Designing an antibody Fv against the ribonuclease P protein

An arginine on a short loop between a helix and a strand stood out in this site on the ribonuclease P protein component from Mycoplasmatota. The starting antibody Fv surrounded it with two acidic side chains, a phenylalanine and a methionine. All structures and binding effects here were computed rather than measured, and may be mistaken.

Target sequence: MKKEYRVKKSSEIEMIIRTRQSRGNRYFVLYKNENHEKPHFRYAVSVSKKFGNAVKRNQIKRRVREIISNLDIVNLYDIFVVVKNDARALNFTEIKNSIEGLMEKQNILRRKDNEKDN

Starting Fv: VH: QVQLVQSGAEVKKPGSSVKVSCKASGGSFDEHFHSWVRQAPGQGLEYLGEVLPLVSMTNYNKKFKGRVTITADKSTSTAYMELSSLRSEDTAVYYCARDLTSDEDDEPYVDYWGQGTMVTVSS VL: DVVMTQSPLSLPVTLGQPASISCRSSQSLLGRSGNPMFNWFQQRPGQSPRRLIYKASERVSGVPDRFSGSGSGTDFTLKISRVEAEDVGVYYCMQMTPTTTTFGQGTKLEIK

Co-folded model of the target and the binder:
């Protein structure tokens, strides 16, 4: 996933959270905000220090980024993904399914019907 | 079910501080905003601030000029509001609330409020 | 600062009749998604407040459908289609922006 897809500024991440457009499960919380100023979606990933050491935290961040890079995300949104401690127990497929479920509940993914309208 | 139980009434002198606790039970804590609202006798509602425990993010009403500190203890599911440099006009009932959020399928989409804590500031 | 002005401040209503409460914002409340960051709260006598409406028009779980909200921009309305005895209390509008949260001054609903 290219650097231009990343939300890096703390003030921008705080804005995403303050909209209160969120869904969560045992493993992740997903926040969204509309971004009318960018041509594509952007994302940020956060992991608590309690999750594990730096190696384990970087590993889960890479897995989440890989999953996001393969999803057909609507261009409208900035999204913020928070990894909860219980996600330590998940394999890649479980992480993928959990994140996709939250994105579906948030209406962030392009639907097949919408693809035909392009 | 979800309950918020606040600490008991307090009587304080001007210039001192008060810290009110709000213990949540029966539901999730970390991923909800926990807000503090006060109501002076015979008056309307006034927002103080909030905390999102999951990422330790806070928002404060700037009217209080840094006199308010809002914290959360995830291990006890307890939110705290501390108001310093108390004045007589800070006499009010202080409420905590767990704000709306989408959560697990088994929780209704509703906010929850504590019973209120009377704080009286008098010399 | 955003000022929220409610009208009327006192609202005597006959049981079974409709009631309407207005709230005006000093600034437009249209959010980035087009959804107003606007809420209505109820405080029954001797009780803590509770939210009735979020996003200007969406009912919170368990709120009866006789309560409805409408409006956008600067002008918002709460309607009760048929007032019941349990509806006695004070109603507050509230705005949220990313940086501020402000309540209106309240409307006291009474049965006459």
């Amino acid at each position: 996933m290219k650097k231009e897809y990343r939300v890096k500024k703390s003030s921008e991440i705080e804005m995403i959270i303050r909209t209160r457009q969120s869904r969560g499960n045992r493993y992740f919380v997903l926040y969204k905000n509309e971004n009318h100023e960018k041509p594509h979606f952007r994302y940020a990933v956060s992991v608590s220090k309690k999750f594990g050491n730096a190696v384990k935290r970087n590993q889960i961040k890479r897995r989440v980024r890989e999953i996001i890079s393969n999803l057909d995300i609507v261009n409208l949104y900035d999204i913020f993904v928070v990894v909860k401690n219980d996600a330590r127990a998940l394999n890649f497929t479980e992480i993928k399914n959990s994140i996709e479920g939250l994105m579906e509940k948030q209406n962030i993914l392009r639907r097949k019907d919408n693809e035909k309208d392009n | 079910q979800v309950q918020l139980v606040q600490s008991g009434a307090e009587v304080k002198k001007p210039g001192s501080s008060v810290k009110v606790s709000c213990k949540a039970s029966g539901g999730s804590f970390d991923e909800h905003f926990h807000s503090w609202v006060r109501q002076a006798p015979g008056q309307g509602l006034e927002y103080l601030g909030e905390v999102l425990p999951l990422v330790s993010m806070t928002n404060y009403n700037k009217k209080f000029k840094g006199r308010v500190t809002i914290t959360a203890d995830k291990s006890t599911s307890t939110a705290y509001m501390e108001l310093s440099s108390l004045r007589s006009e800070d006499t009010a009932v202080y409420y905590c609330a767990r704000d709306l959020t989408s959560d697990e399928d088994d929780e209704p989409y509703v906010d929850y409020w504590g019973q209120g804590t009377m704080v009286t500031v008098s010399s | 600062d955003v000022v929220m002005t409610q009208s009327p401040l006192s609202l005597p209503v006959t049981l079974g009749q409709p009631a309407s409460i207005s709230c005006r914002s000093s600034q437009s409340l249209l959010g980035r998604s087009g959804n107003p960051m606007f809420n209505w709260f109820q405080q029954r006598p001797g009780q803590s407040p509770r939210r009735l409406i979020y996003k200007a028009s969406e009912r919170v779980s368990g709120v009866p459908d006789r309560f409805s909200g409408s409006g956008s921009g600067t002008d918002f309305t709460l309607k009760i289609s048929r007032v019941e005895a349990e509806d006695v209390g004070v109603y507050y509008c509230m705005q949220m922006t990313p940086t501020t949260t402000t309540f209106g001054q309240g409307t006291k609903l009474e049965i006459k």

That arginine was R20. Antibody residues are labelled heavy or light and numbered sequentially along each chain, and residues with no chain label belong to the target. Each step was made on the incumbent, the best design up to that point, and compared with it.

The first step was heavy T101V, at a CDR-H3 threonine that only grazed S22. Predicted binding was essentially unchanged, so the starting design stayed. The valine found no lasting contact, and new salt bridges from heavy D103 to R23 and heavy E104 to K105 brought no evident benefit.

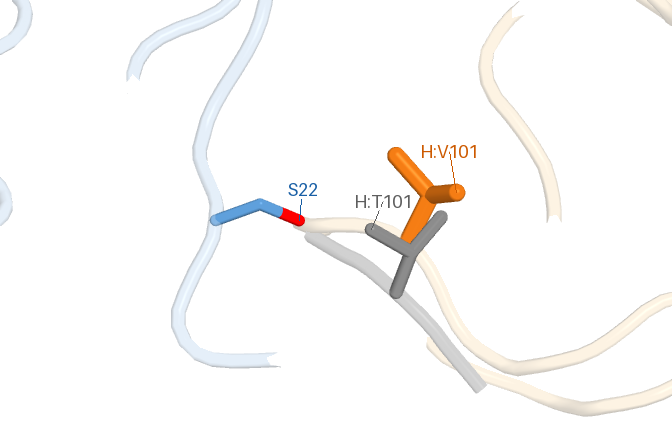
Heavy T101V beside S22, with the old side chain gray, the new one orange and target residues blue. The close-ups each come from a single predicted structure, whose polar contacts are dashed; the text counts only contacts that most of the models share.

Next came heavy S102D with light M96T. The serine had hydrogen-bonded to the S22 backbone and rested against R23, while the methionine lay against R20. The pair was predicted to bind far more weakly. No reliable pose emerged, so either disrupted contact could have been responsible.

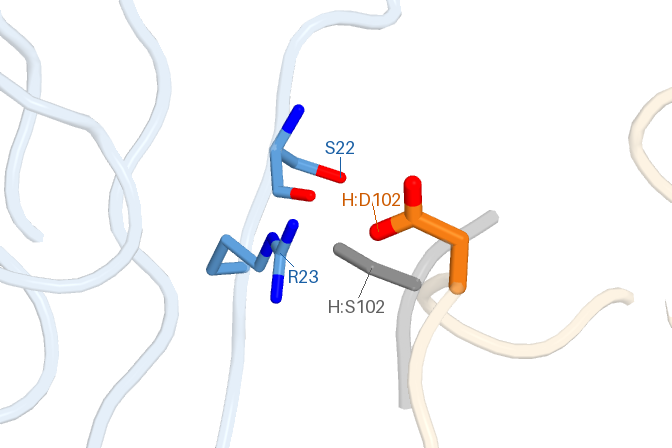
Heavy S102D with target S22 and R23.

Heavy L52K replaced a CDR-H2 leucine that lightly touched I17 and Y31. This variant was predicted to bind more weakly and could not be placed with confidence. A charge was probably unwelcome beside those largely nonpolar residues, particularly on such a basic target.

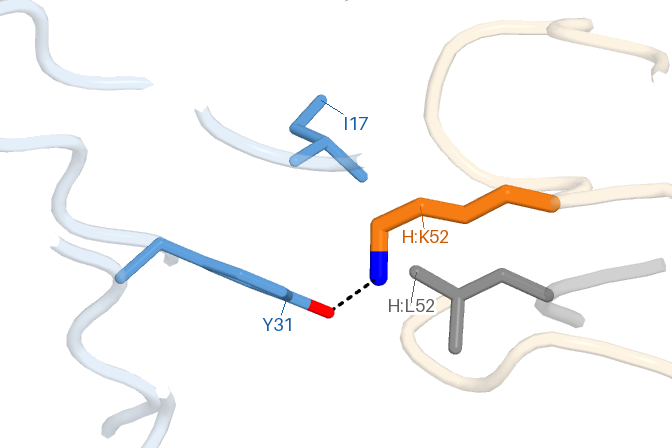
Heavy L52K with target I17 and Y31.

Light S33T and light P98Y changed a serine that had a backbone hydrogen bond with E34 and a proline lying against M15 and R18. Predicted binding stayed level, and neither was kept. The pose shifted, leaving the threonine with glancing contacts and the tyrosine with a backbone hydrogen bond to R18. That arginine gained a salt bridge with heavy E50 but lost contacts with heavy T58 and heavy N59, perhaps an even trade.

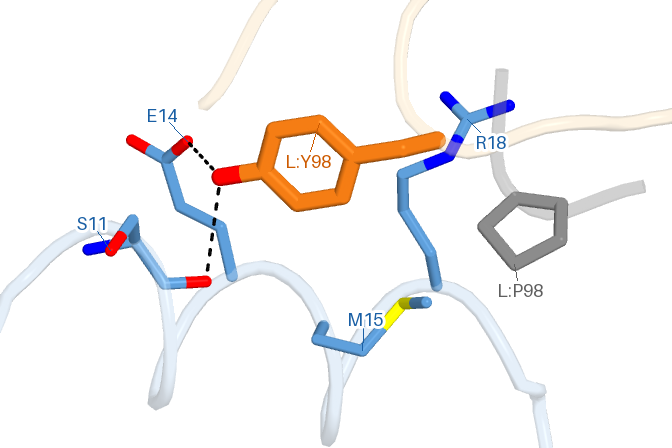
Light P98Y with target S11, E14, M15 and R18.

Heavy E50Q and light S33Y altered one of the salt-bridge partners of R20 and the same serine beside E34. The result was predicted to bind more weakly. Without a dependable pose the cause was uncertain, though losing the charge beside R20 was a plausible one.

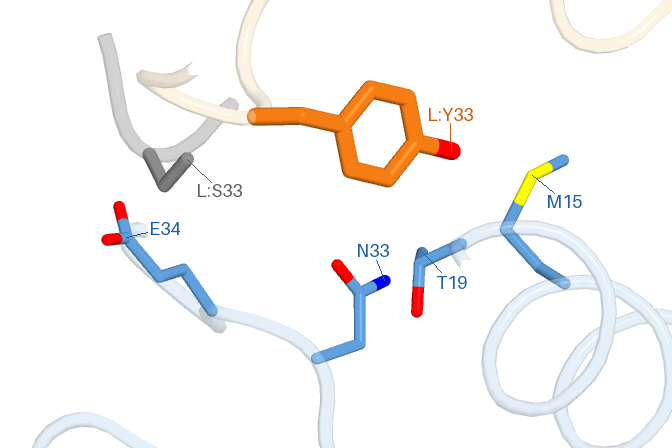
Light S33Y, laid onto the earlier design's pose, with target M15, T19, N33 and E34.

The following step combined heavy M57F, heavy S102A and heavy E104D. The methionine had covered E14, I17 and R18 on the helix, the serine had engaged S22 and R23, and the glutamate had brushed N25. The combination was predicted to bind more tightly and became the incumbent. In a shifted pose, the phenylalanine met E14, the alanine sat against S22, and the aspartate had no steady partner. R18 traded earlier contacts for a salt bridge with heavy E50 and a hydrogen bond to the light T97 backbone, while heavy D105 paired with R23. Better charge pairing may have helped, but no single replacement could be credited.

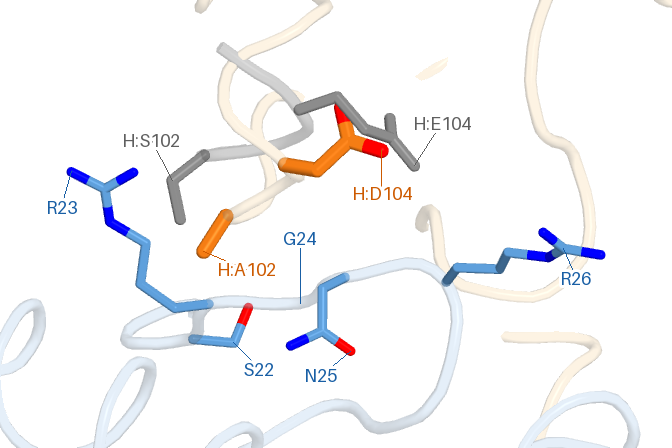
Heavy S102A and heavy E104D along target S22 through R26.

On that background, heavy E50Q was paired with heavy A102Q. The glutamate now bridged both R18 and R20, and the alanine touched S22. Binding was predicted to be far weaker, and no trustworthy pose was found. Neutralizing the acid, crowding the strand around S22, or both might have explained it.

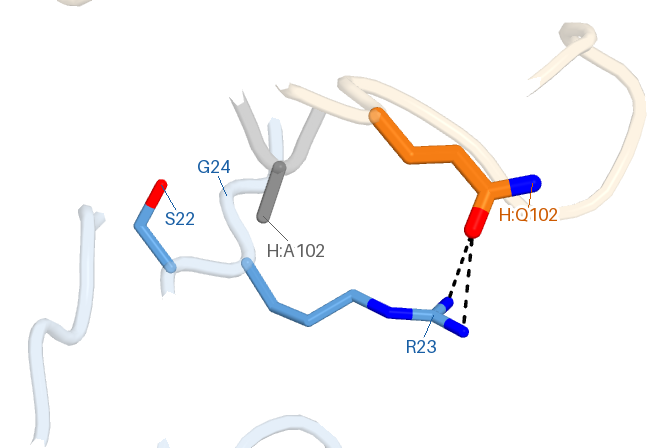
Heavy A102Q with target S22, R23 and G24.

Heavy T101W and light M37W enlarged two residues with marginal contacts, the first to R20 and S22 and the second to R18 and T19. The variant was predicted to bind about as tightly as the incumbent, which stayed. Heavy W101 lay against S22 and V29, and light W37 against T19 and R20, but heavy D105 lost its bridge to R23. Extra packing apparently gave no net advantage.

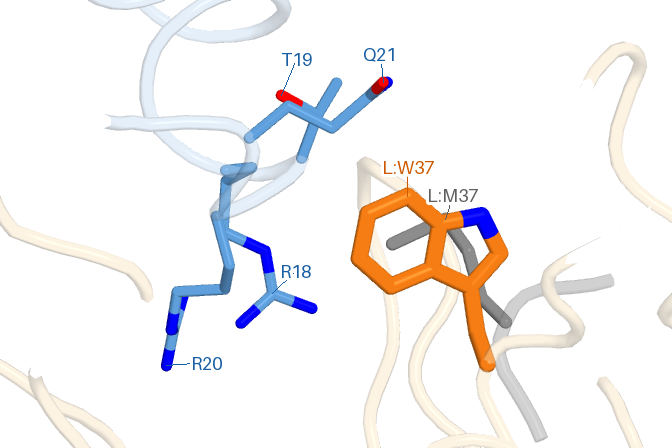
Light M37W with target R18, T19, R20 and Q21.

Light S33D was then tried alone, where the serine rested against E34. It made little difference to predicted binding and was not carried forward. The aspartate formed a backbone hydrogen bond with E34 while bringing two negative charges close together, effects that may have cancelled.

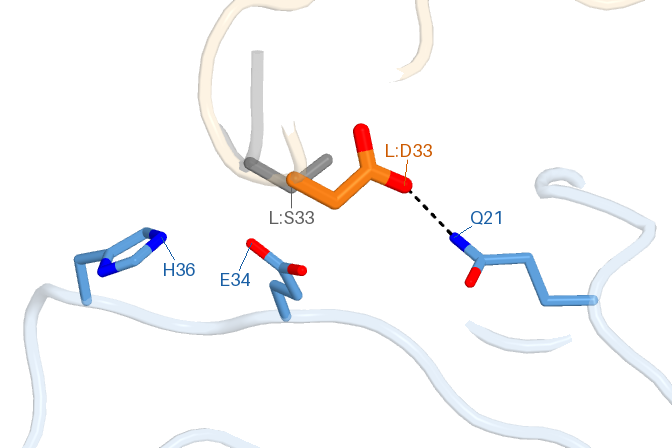
Light S33D with target Q21, E34 and H36.

Heavy F57K, heavy L100E and heavy D103L came together. The phenylalanine had leaned on E14, the leucine had skimmed R20, and the aspartate had just reached R23 and G24. This design was predicted to bind more weakly. The lysine did form a salt bridge with E14, and the new leucine contacted Q21, S22 and R23, but the glutamate found no stable partner and heavy D105 parted from R23. Adding a positive charge near R18 at the expense of an aromatic ring may have cost more than the new contacts returned.

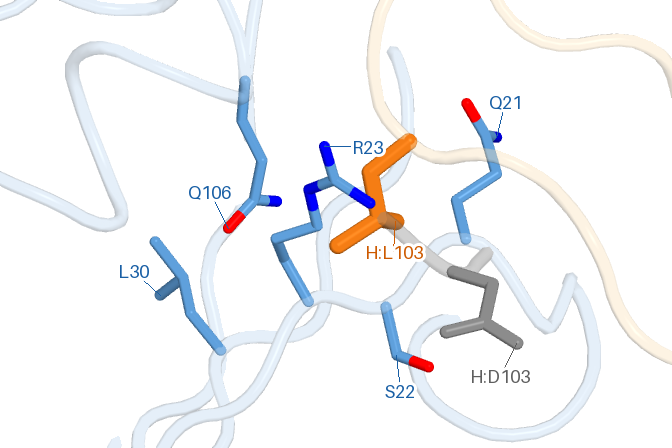
Heavy D103L near target Q21, S22 and R23, with the old binder laid onto the new pose.

Heavy D103T changed only that aspartate at the fringe of R23 and G24. It was predicted to bind more tightly and joined the incumbent. The threonine made a backbone-to-backbone hydrogen bond with G24. Because that bond used no side-chain atoms, the likely benefit was conformational: beta-branched threonine favors an extended backbone suited to pairing with a strand.

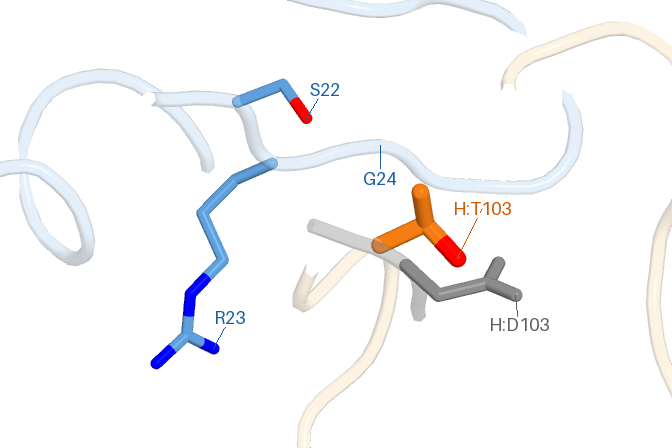
Heavy D103T with target S22, R23 and G24.

Light P98G and light T101D both fell in CDR-L3. The proline had touched M15 and made a backbone hydrogen bond to R18, and the threonine had also hydrogen-bonded to R18. Together they were predicted to bind more weakly. The glycine kept its bond and the aspartate formed a salt bridge with R18, yet the backbones of light T97 and light T100 let go of that arginine. Glycine may have loosened the loop that held those groups in position.

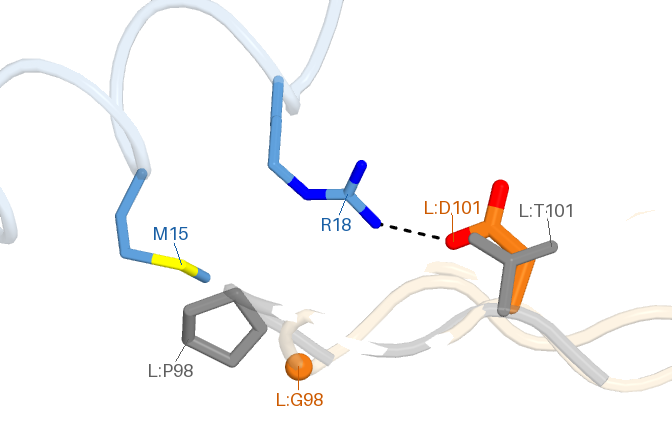
Light P98G and light T101D with target M15 and R18.

Another step introduced heavy V55N, light M37S and light T97Y. The valine had nestled against F80 and V82, the methionine had contacted T19, and the threonine's backbone had bonded to R18. The variant was predicted to bind far more weakly. The asparagine only brushed S46 and F80, and neither new light residue held a contact. Putting a polar group on a hydrophobic patch probably hurt, although the three losses could not be separated.

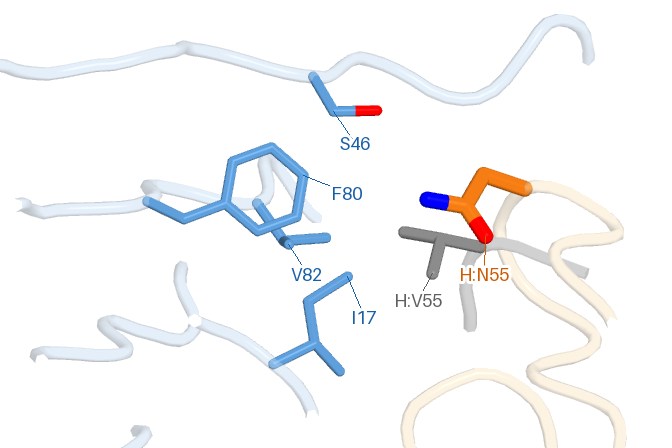
Heavy V55N with target I17, S46, F80 and V82.

Heavy E50Y with light P98G replaced the acid shared by R18 and R20 and the proline beside M15. Weaker binding was predicted. The tyrosine hydrogen-bonded to E14 in place of both salt bridges, and light T97 and light T100 again lost their bonds to R18. That repetition pointed to glycine disturbing the loop, probably compounded by the missing charge.

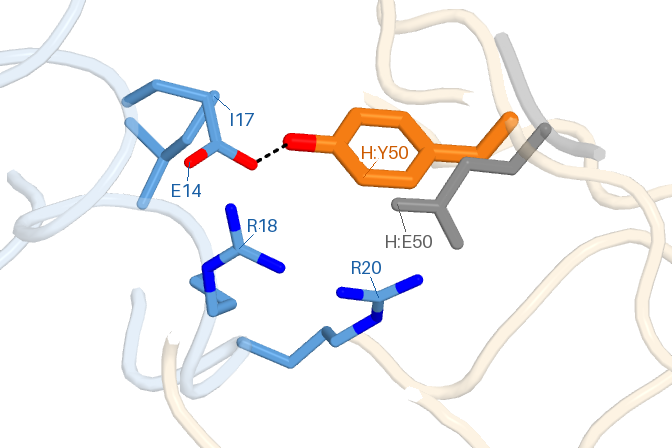
Heavy E50Y with target E14, I17, R18 and R20.

Heavy F33H was combined with light T101D. The CDR-H1 phenylalanine had lain against I17 and R20, and the threonine had hydrogen-bonded to R18. This pair was predicted to bind more tightly, and both were kept. Histidine preserved the ring's contacts and added packing and a hydrogen bond with Y31, while the aspartate bridged both R18 and R20. Either could have driven the gain, but it suggested that the aspartate had not been the main problem when paired with glycine.

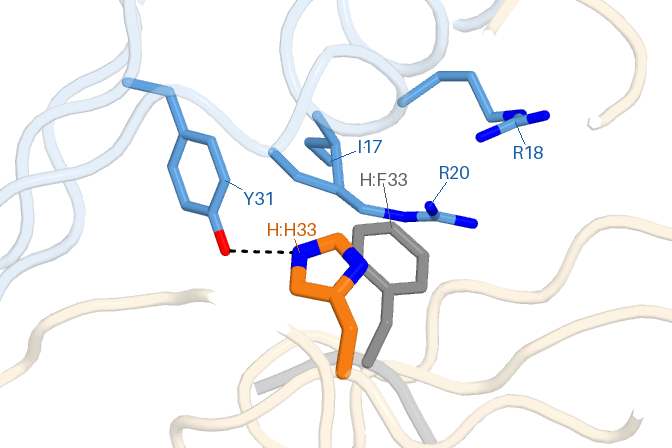
Heavy F33H with target I17, R18, R20 and Y31.

Heavy F57M and heavy A102P changed a phenylalanine that by now spanned E14, I17 and R18 and an alanine whose backbone bonded to that of G24. The design was predicted to bind far more weakly. Methionine reached only E14 and I17, proline made just fleeting contact with the strand, and heavy H33 lost its packing with Y31. Proline has no backbone NH and restricts loop shape, so it plausibly broke the pairing with G24, though it was never tested alone.

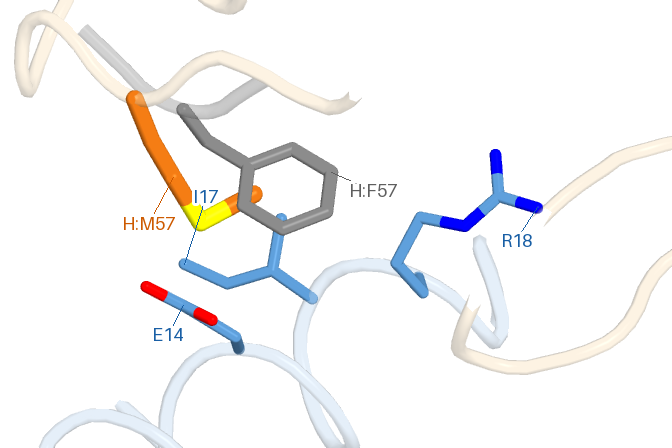
Heavy F57M with target E14, I17 and R18.

The best design overall carried heavy F33H, heavy M57F, heavy S102A, heavy D103T, heavy E104D and light T101D. It was predicted to bind far more tightly than the start, with a confidently modelled interface.

Final Fv: VH: QVQLVQSGAEVKKPGSSVKVSCKASGGSFDEHHHSWVRQAPGQGLEYLGEVLPLVSFTNYNKKFKGRVTITADKSTSTAYMELSSLRSEDTAVYYCARDLTATDDDEPYVDYWGQGTMVTVSS VL: DVVMTQSPLSLPVTLGQPASISCRSSQSLLGRSGNPMFNWFQQRPGQSPRRLIYKASERVSGVPDRFSGSGSGTDFTLKISRVEAEDVGVYYCMQMTPTTDTFGQGTKLEIK

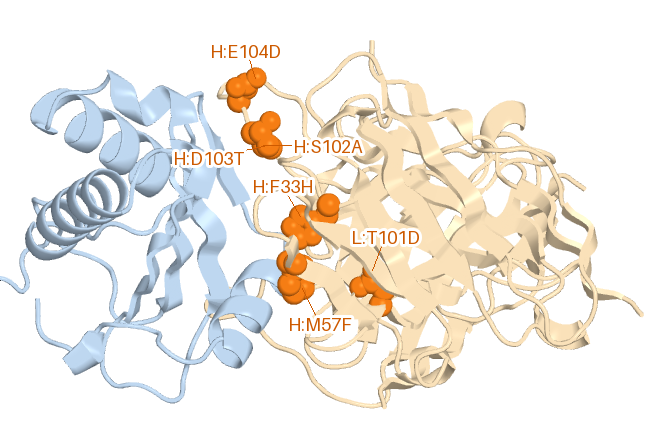
The final complex, with the target pale blue, the binder pale orange and side chains that differ from the start as orange spheres.

The predictions favored an acidic pocket around R18 and R20, with heavy E50 and light D101 bridging both, heavy D99 pairing with R20, and the CDR-L3 backbone holding R18. Around it they favored nonpolar side chains at heavy 52, 54 and 55 against Y31, V29 and V82, an aromatic ring at heavy 57 on the helix, and a hydrogen-bonding ring at heavy 33. A small residue at heavy 102 beside threonine at heavy 103 suited the strand at G24, while heavy E31 and heavy D105 supplied acids for K84 and K105.

Designs were predicted to bind more weakly when they lost the heavy E50 charge, put polar or charged groups on the nonpolar patch, placed aspartate, glutamine or proline at heavy 102, or had glycine at light 98, although most of those replacements were tried only in combination.